The starting design was a 90-residue minibinder, set against a LysR family transcriptional regulator from Leuconostoc mesenteroides, or possibly one domain of it.

Target sequence: MEIKQLEYFVTAHNCGSLSKAAAKLFTTQPNVSRVIKLFEQELGSPLFERTSKGLKLTAYGKSIYSYAKKF

Starting design: HSSNEGETPEEREERKRRLEERVDEMSTDSSYAKQQLRNLYRQLAEARARGGGEENEERIRELERQIEELERKIDAAMLEMFIEIIAFLN

Predicted structure:
Amino acid sequence: MEIKQLEYFVTAHNCGSLSKAAAKLFTTQPNVSRVIKLFEQELGSPLFERTSKGLKLTAYGKSIYSYAKKF
Amino acid sequence: HSSNEGETPEEREERKRRLEERVDEMSTDSSYAKQQLRNLYRQLAEARARGGGEENEERIRELERQIEELERKIDAAMLEMFIEIIAFLN
């Protein structure tokens, strides 16, 4: 687990979009998606789910985010 | 969902409260450390603008070392805290 994974996760949620997060992080959307995917694999649970309104936190994602946003 | 043996709901809530206190403390420490990091970057920029000279080059290298060490300490502390958070949630 790396700090980059936490940063990408928080930024993706705050922006509401992987492409907006990529712009803010000075990287590409495929890279942001890949980093978050690897993070989810390491945690053993998805952090995001797709909805009709876009990117949404899972229940597990909400729990992680509540602690992560303080940093 | 199964819990660890011998942990009551009250004990889990107390463990959660202690974790949240540690997270708040870490957030405060992180803010202070980040302020120190910004100050070191400012000093580095000033030293680089001053230009050459052996003494100034040594100052630049020392500032770079201090920045790298502080960044490592901040990262290690944050990762350690998230390992504890993940252990609590799982």

Everything we will say about structure and binding comes from computed predictions, not measurements.

The binder met the target with two helices. On the first, V23 and M26 lay against the target's F71, D24 formed a salt bridge with its K70, and S27 and K34 hydrogen-bonded to its backbone. The second presented a mostly hydrophobic stripe, from D75 and M78 at the target's I3, through L79, M81, F82, I85 and I86, to L89 at its Y60, S63 and I64. Each trial changed the working design, meaning the best so far.

## Trial 1: D75T and F88N

After D75T and F88N, the predicted interface was less stable. On the second helix, D75 had rested against the target's I3, while F88 only grazed its Y67. No reliable pose emerged, so we could not apportion the loss.

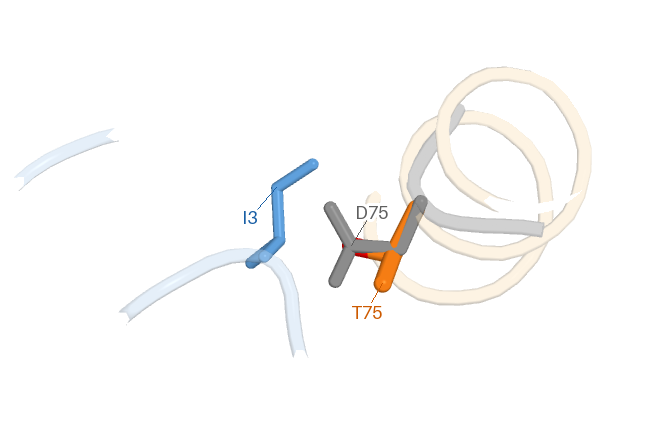
D75T beside the target's I3, with the old side chain gray, the new one orange and target residues blue. The close-ups each come from a single predicted structure, whose polar contacts are dashed; a bond that most other predictions lack is treated as absent in the text.

## Trial 2: F82M

F82M helped predicted binding. The phenylalanine had touched the target's L6, A68 and F71; methionine kept these and added M1 and Y67. A flexible chain may fit this hydrophobic patch more comfortably than a rigid ring. This became the working design.

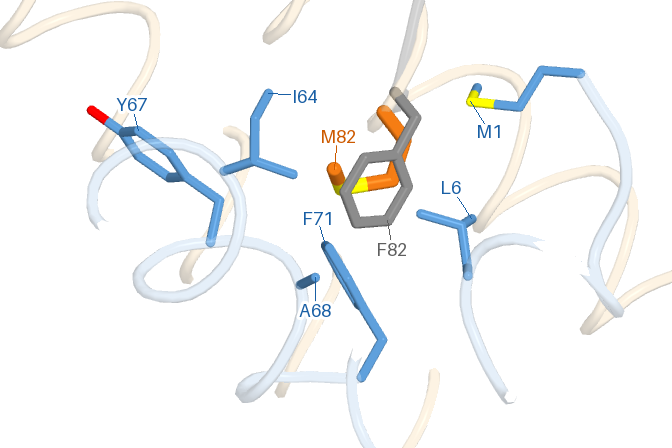
F82M among the target's M1, L6, Y67, A68 and F71.

## Trial 3: K34F and L79I

With K34F and L79I, predicted affinity fell sharply. K34 had hydrogen-bonded to the backbone of the target's F71, which a phenylalanine side chain cannot do, and L79 had covered the target's first three residues. Either change might have mattered, and there was no dependable pose to inspect.

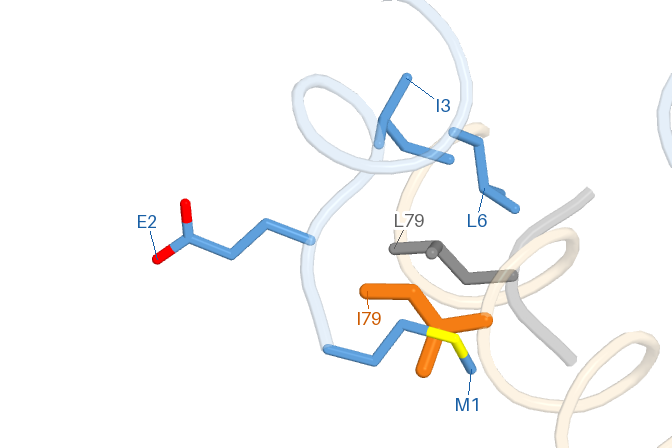
L79I near the target's M1, E2 and I3.

## Trial 4: V23L and L79F

The V23L, L79F variant was predicted to bind far worse. Both replacements added bulk, where V23 had met the target's Y67 and L79 its M1, E2 and I3. Crowding was conceivable, but the binder could not be placed with confidence.

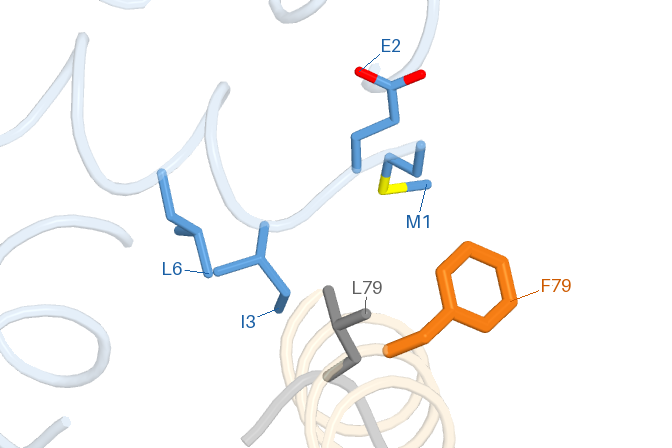
L79F near the target's M1, E2 and I3.

## Trial 5: L89F

Following L89F, the modelled complex was less stable. At the end of the second helix, leucine had touched the target's S63 and I64. The ring kept S63 but traded I64 for Y60 and Y67, perhaps because it was too large to nestle against I64.

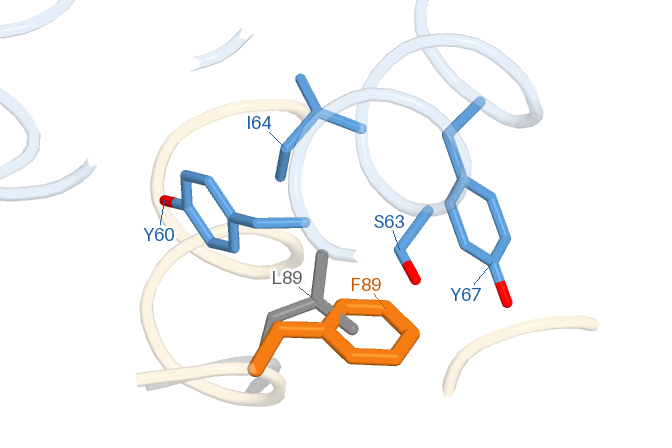
L89F with the target's Y60, S63, I64 and Y67.

## Trial 6: I86M

After I86M, we expected the target to be held less well than by the working design. Both side chains touched the target's M1 and L43, so local contacts did not explain it. Elsewhere, some packing was gained, but the binder's E20 lost a hydrogen bond to the target's Y67, and its M82 left A68.

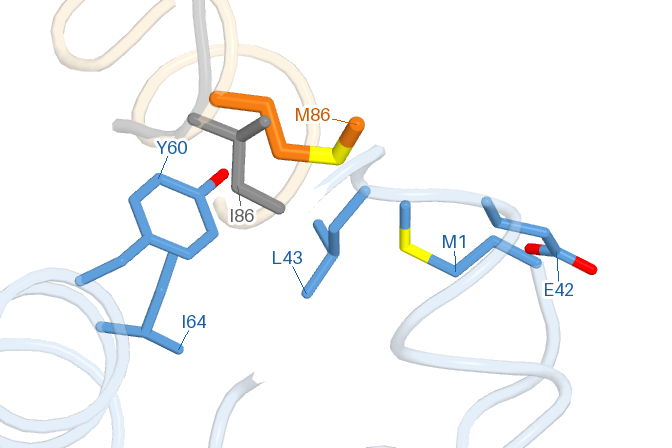
I86M beside the target's M1 and L43.

## Trial 7: D75Q and I85L

D75Q with I85L made the predicted interface much less stable. The first lengthened the side chain facing the target's I3; the second moved a branch point beside its Y67. With no credible pose, the cause stayed open.

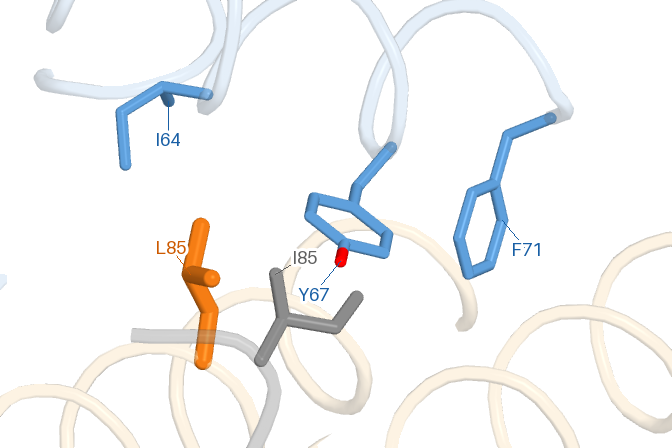
I85L near the target's I64, Y67 and F71.

## Trial 8: D24N and L79A

D24N and L79A together hurt predicted binding. Neutral asparagine gave up the salt bridge to the target's K70, and alanine only brushed its M1 and I3, where leucine had covered M1, E2 and I3. Either loss could have been responsible.

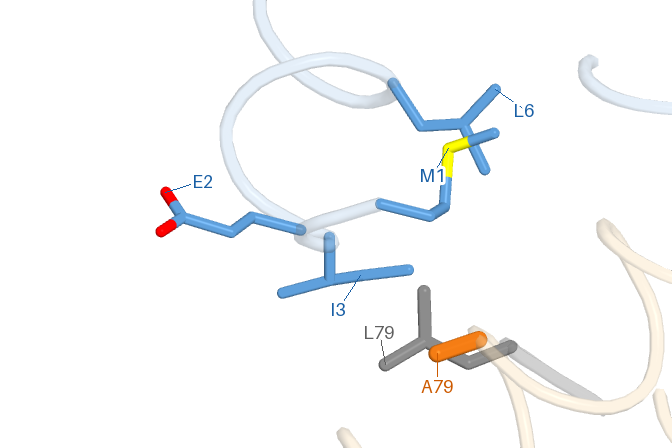
L79A beside the target's M1, E2 and I3.

## Trial 9: I85Y

Predicted affinity after I85Y was greatly reduced. Tyrosine still lay against the target's Y67, but the binder's M82 lost the target's F71 and its L89 lost I64, while two first-helix serines gained F71. The large ring may have unseated its neighbours.

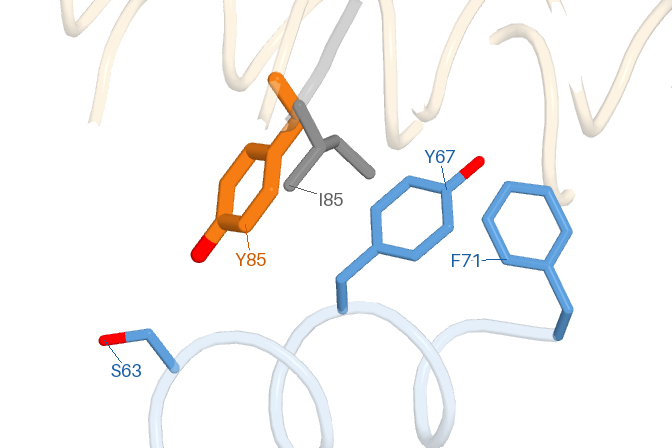
I85Y with the target's S63, Y67 and F71.

## Trial 10: M26L and E62S

With M26L and E62S, the binder was predicted to bind far worse. Leucine kept methionine's contact with the target's F71, and binder position 62 had no steady contact before or after. Other contacts shifted, including loss of the binder's E20 hydrogen bond, but none clearly explained so large a drop.

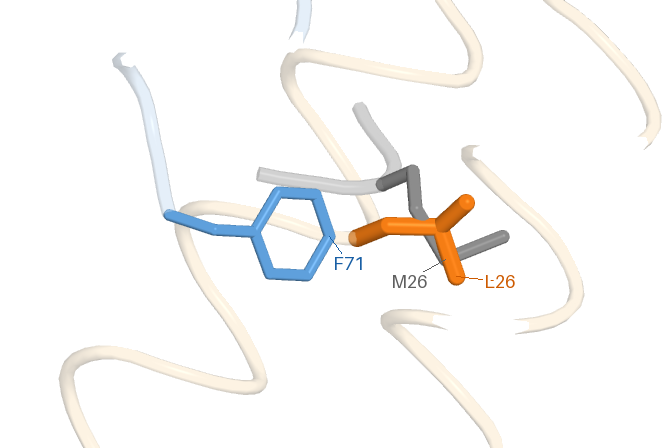
M26L beside the target's F71.

## Trial 11: E20K

Following E20K, the computed complex was far less stable. This first-helix glutamate had both leaned on and hydrogen-bonded to the target's Y67. No trustworthy pose remained; possibly a positive charge was unwelcome so near the target's K70.

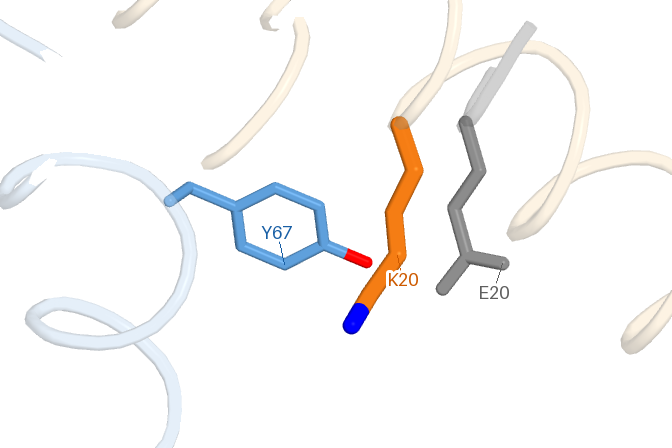
E20K beside the target's Y67.

## Trial 12: M78W and M82L

After M78W and M82L, the target was expected to be bound much more weakly. Tryptophan kept the target's I3, L6 and F71. Leucine, however, reached only its M1 and F39, abandoning L6, Y67, A68 and F71, and the binder's hydrogen bonds to Y60 and Y67 disappeared. Leucine's branching or tryptophan's bulk could have been at fault.

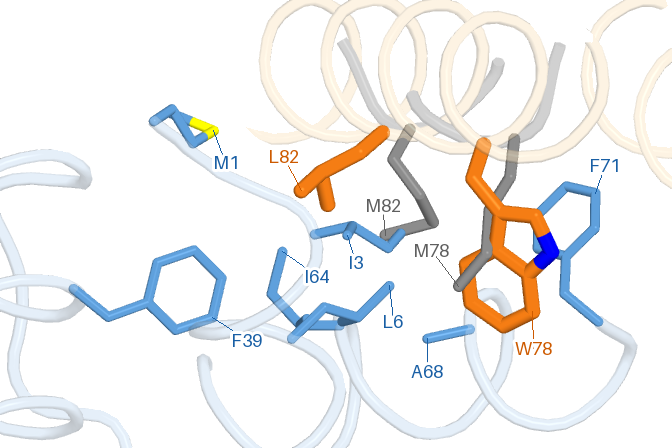
M78W and M82L among the target's M1, I3, L6, F39 and F71.

## Trial 13: S27D and M82F

S27D with M82F left the predicted interface far less stable. Aspartate lost serine's hydrogen bond to the backbone of the target's K70, and the binder's E20 lost its bond to Y67. Phenylalanine touched the same residues as methionine here, though it had fared worse in the starting design. Both replacements may have contributed.

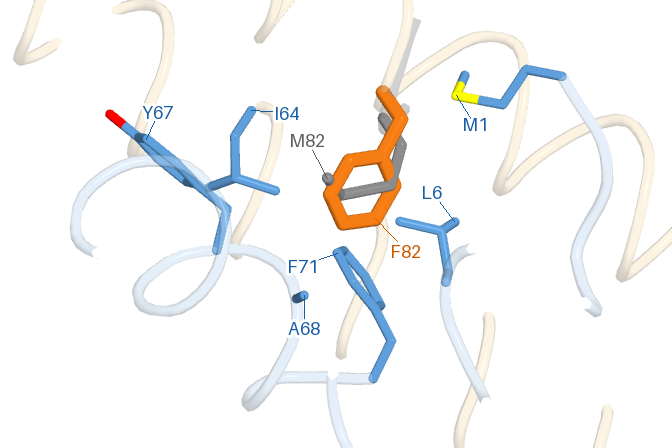
M82F among the target's M1, L6, Y67, A68 and F71.

## Trial 14: D75N and M78L

D75N and M78L greatly helped predicted binding, and the pose shifted. Aspartate had simply rested on the target's I3; asparagine hydrogen-bonded to that residue's backbone and lay against E2. Its amide can donate a hydrogen bond, and carries no charge to repel a glutamate. Leucine kept the target's F71 and exchanged I3 and L6 for M1 and E2.

Meanwhile, the binder's K16 and L19 reached the target's Y67, E20 lost its hydrogen bond there, and L79 let go of E2 and I3. Neither replacement could take sole credit, and both entered the working design.

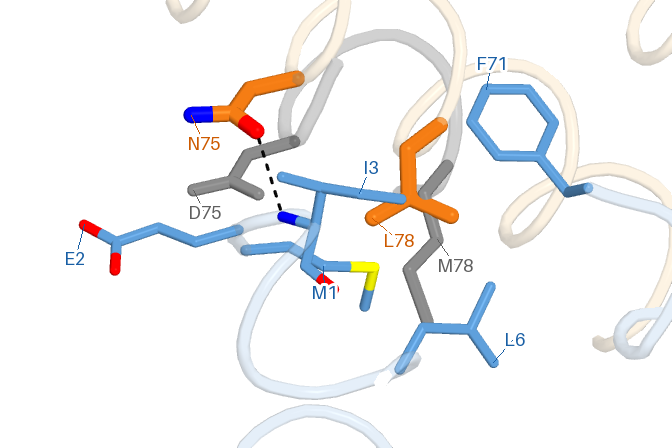
D75N and M78L with the target's M1, E2, I3, L6 and F71, the old binder laid onto the new pose.

## Trial 15: I85V

I85V reduced predicted affinity. Isoleucine had touched the target's Y67 and A68, whereas valine kept only Y67, and several first-helix contacts rearranged. One carbon fewer apparently left this spot underfilled.

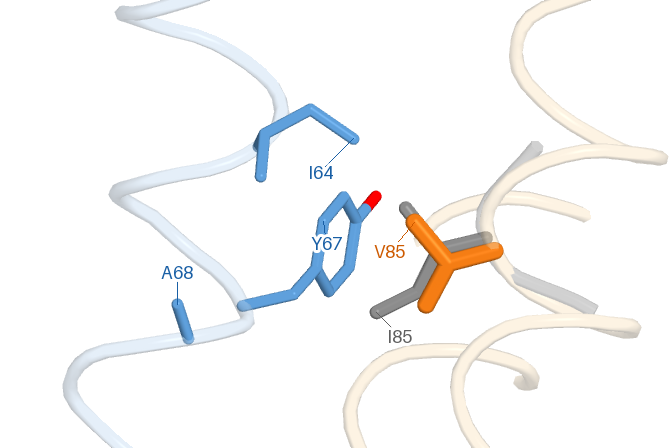
I85V beside the target's Y67 and A68.

## Trial 16: M26L

The M26L variant was predicted to bind about as well as the working design, and was not adopted. Either side chain now only skimmed the target's F71. Because the pose had changed, this did not prove that E62S caused the drop in trial 10.

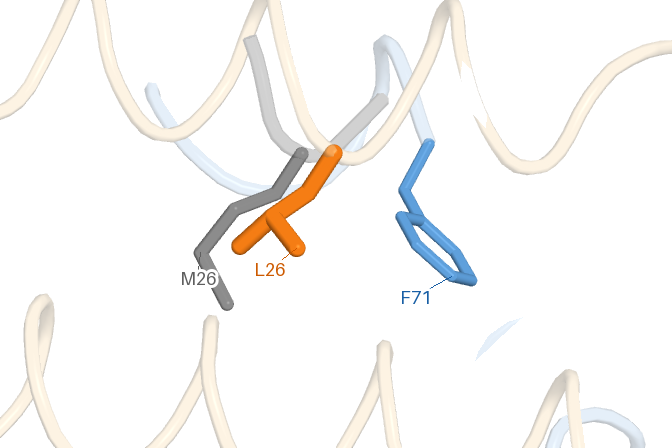
M26L near the target's F71.

## Trial 17: Q36R and A77P

Following Q36R and A77P, the modelled complex was much less stable. Binder position 36 made no steady contact either way. Proline lost alanine's contact with the target's F71, and the pose moved, taking the binder's K16 and L19 off Y67. Proline disrupts helices, making it the likelier cause, though it was not tried alone.

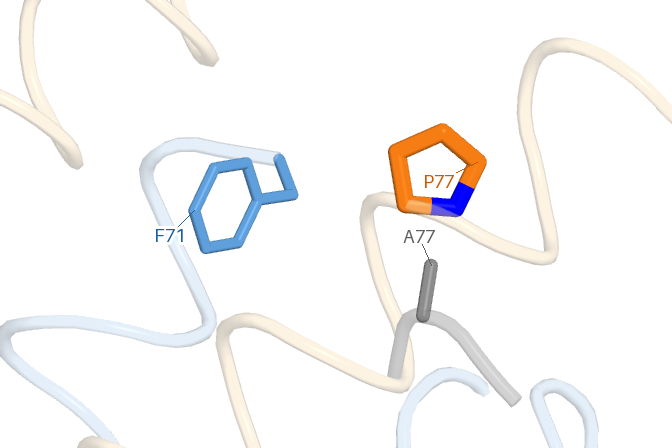
A77P near the target's F71.

## The design as a whole

The best design came from trial 14. It carried F82M, D75N and M78L, and was predicted to bind far better than the start, with a confidently modelled interface.

Final design: HSSNEGETPEEREERKRRLEERVDEMSTDSSYAKQQLRNLYRQLAEARARGGGEENEERIRELERQIEELERKINAALLEMMIEIIAFLN

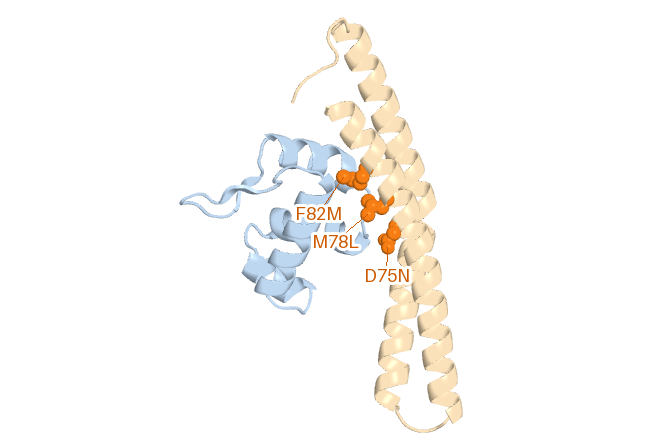
The whole final complex, with the target pale blue, the binder pale orange and side chains that differ from the start as orange spheres.

So what did this target want? The predictions favored a hydrophobic second helix with carefully sized side chains: flexible methionine at binder position 82, isoleucine at 85 against the target's Y67 and A68, isoleucine at 86 against its L43, and leucine at 89 against its I64. Near the target's N-terminus, they favored neutral, hydrogen-bonding N75 paired with L78. Every replacement of the binder's L79 fared worse, though always alongside another change.

On the first helix, they favored keeping E20 at the target's Y67, D24 and S27 at its K70, and K34 at its F71, although only E20 was changed alone. They argued against aromatic rings at binder positions 82, 85 and 89, a smaller side chain at 85, a positive charge at 20 and, probably, proline within the binding helix.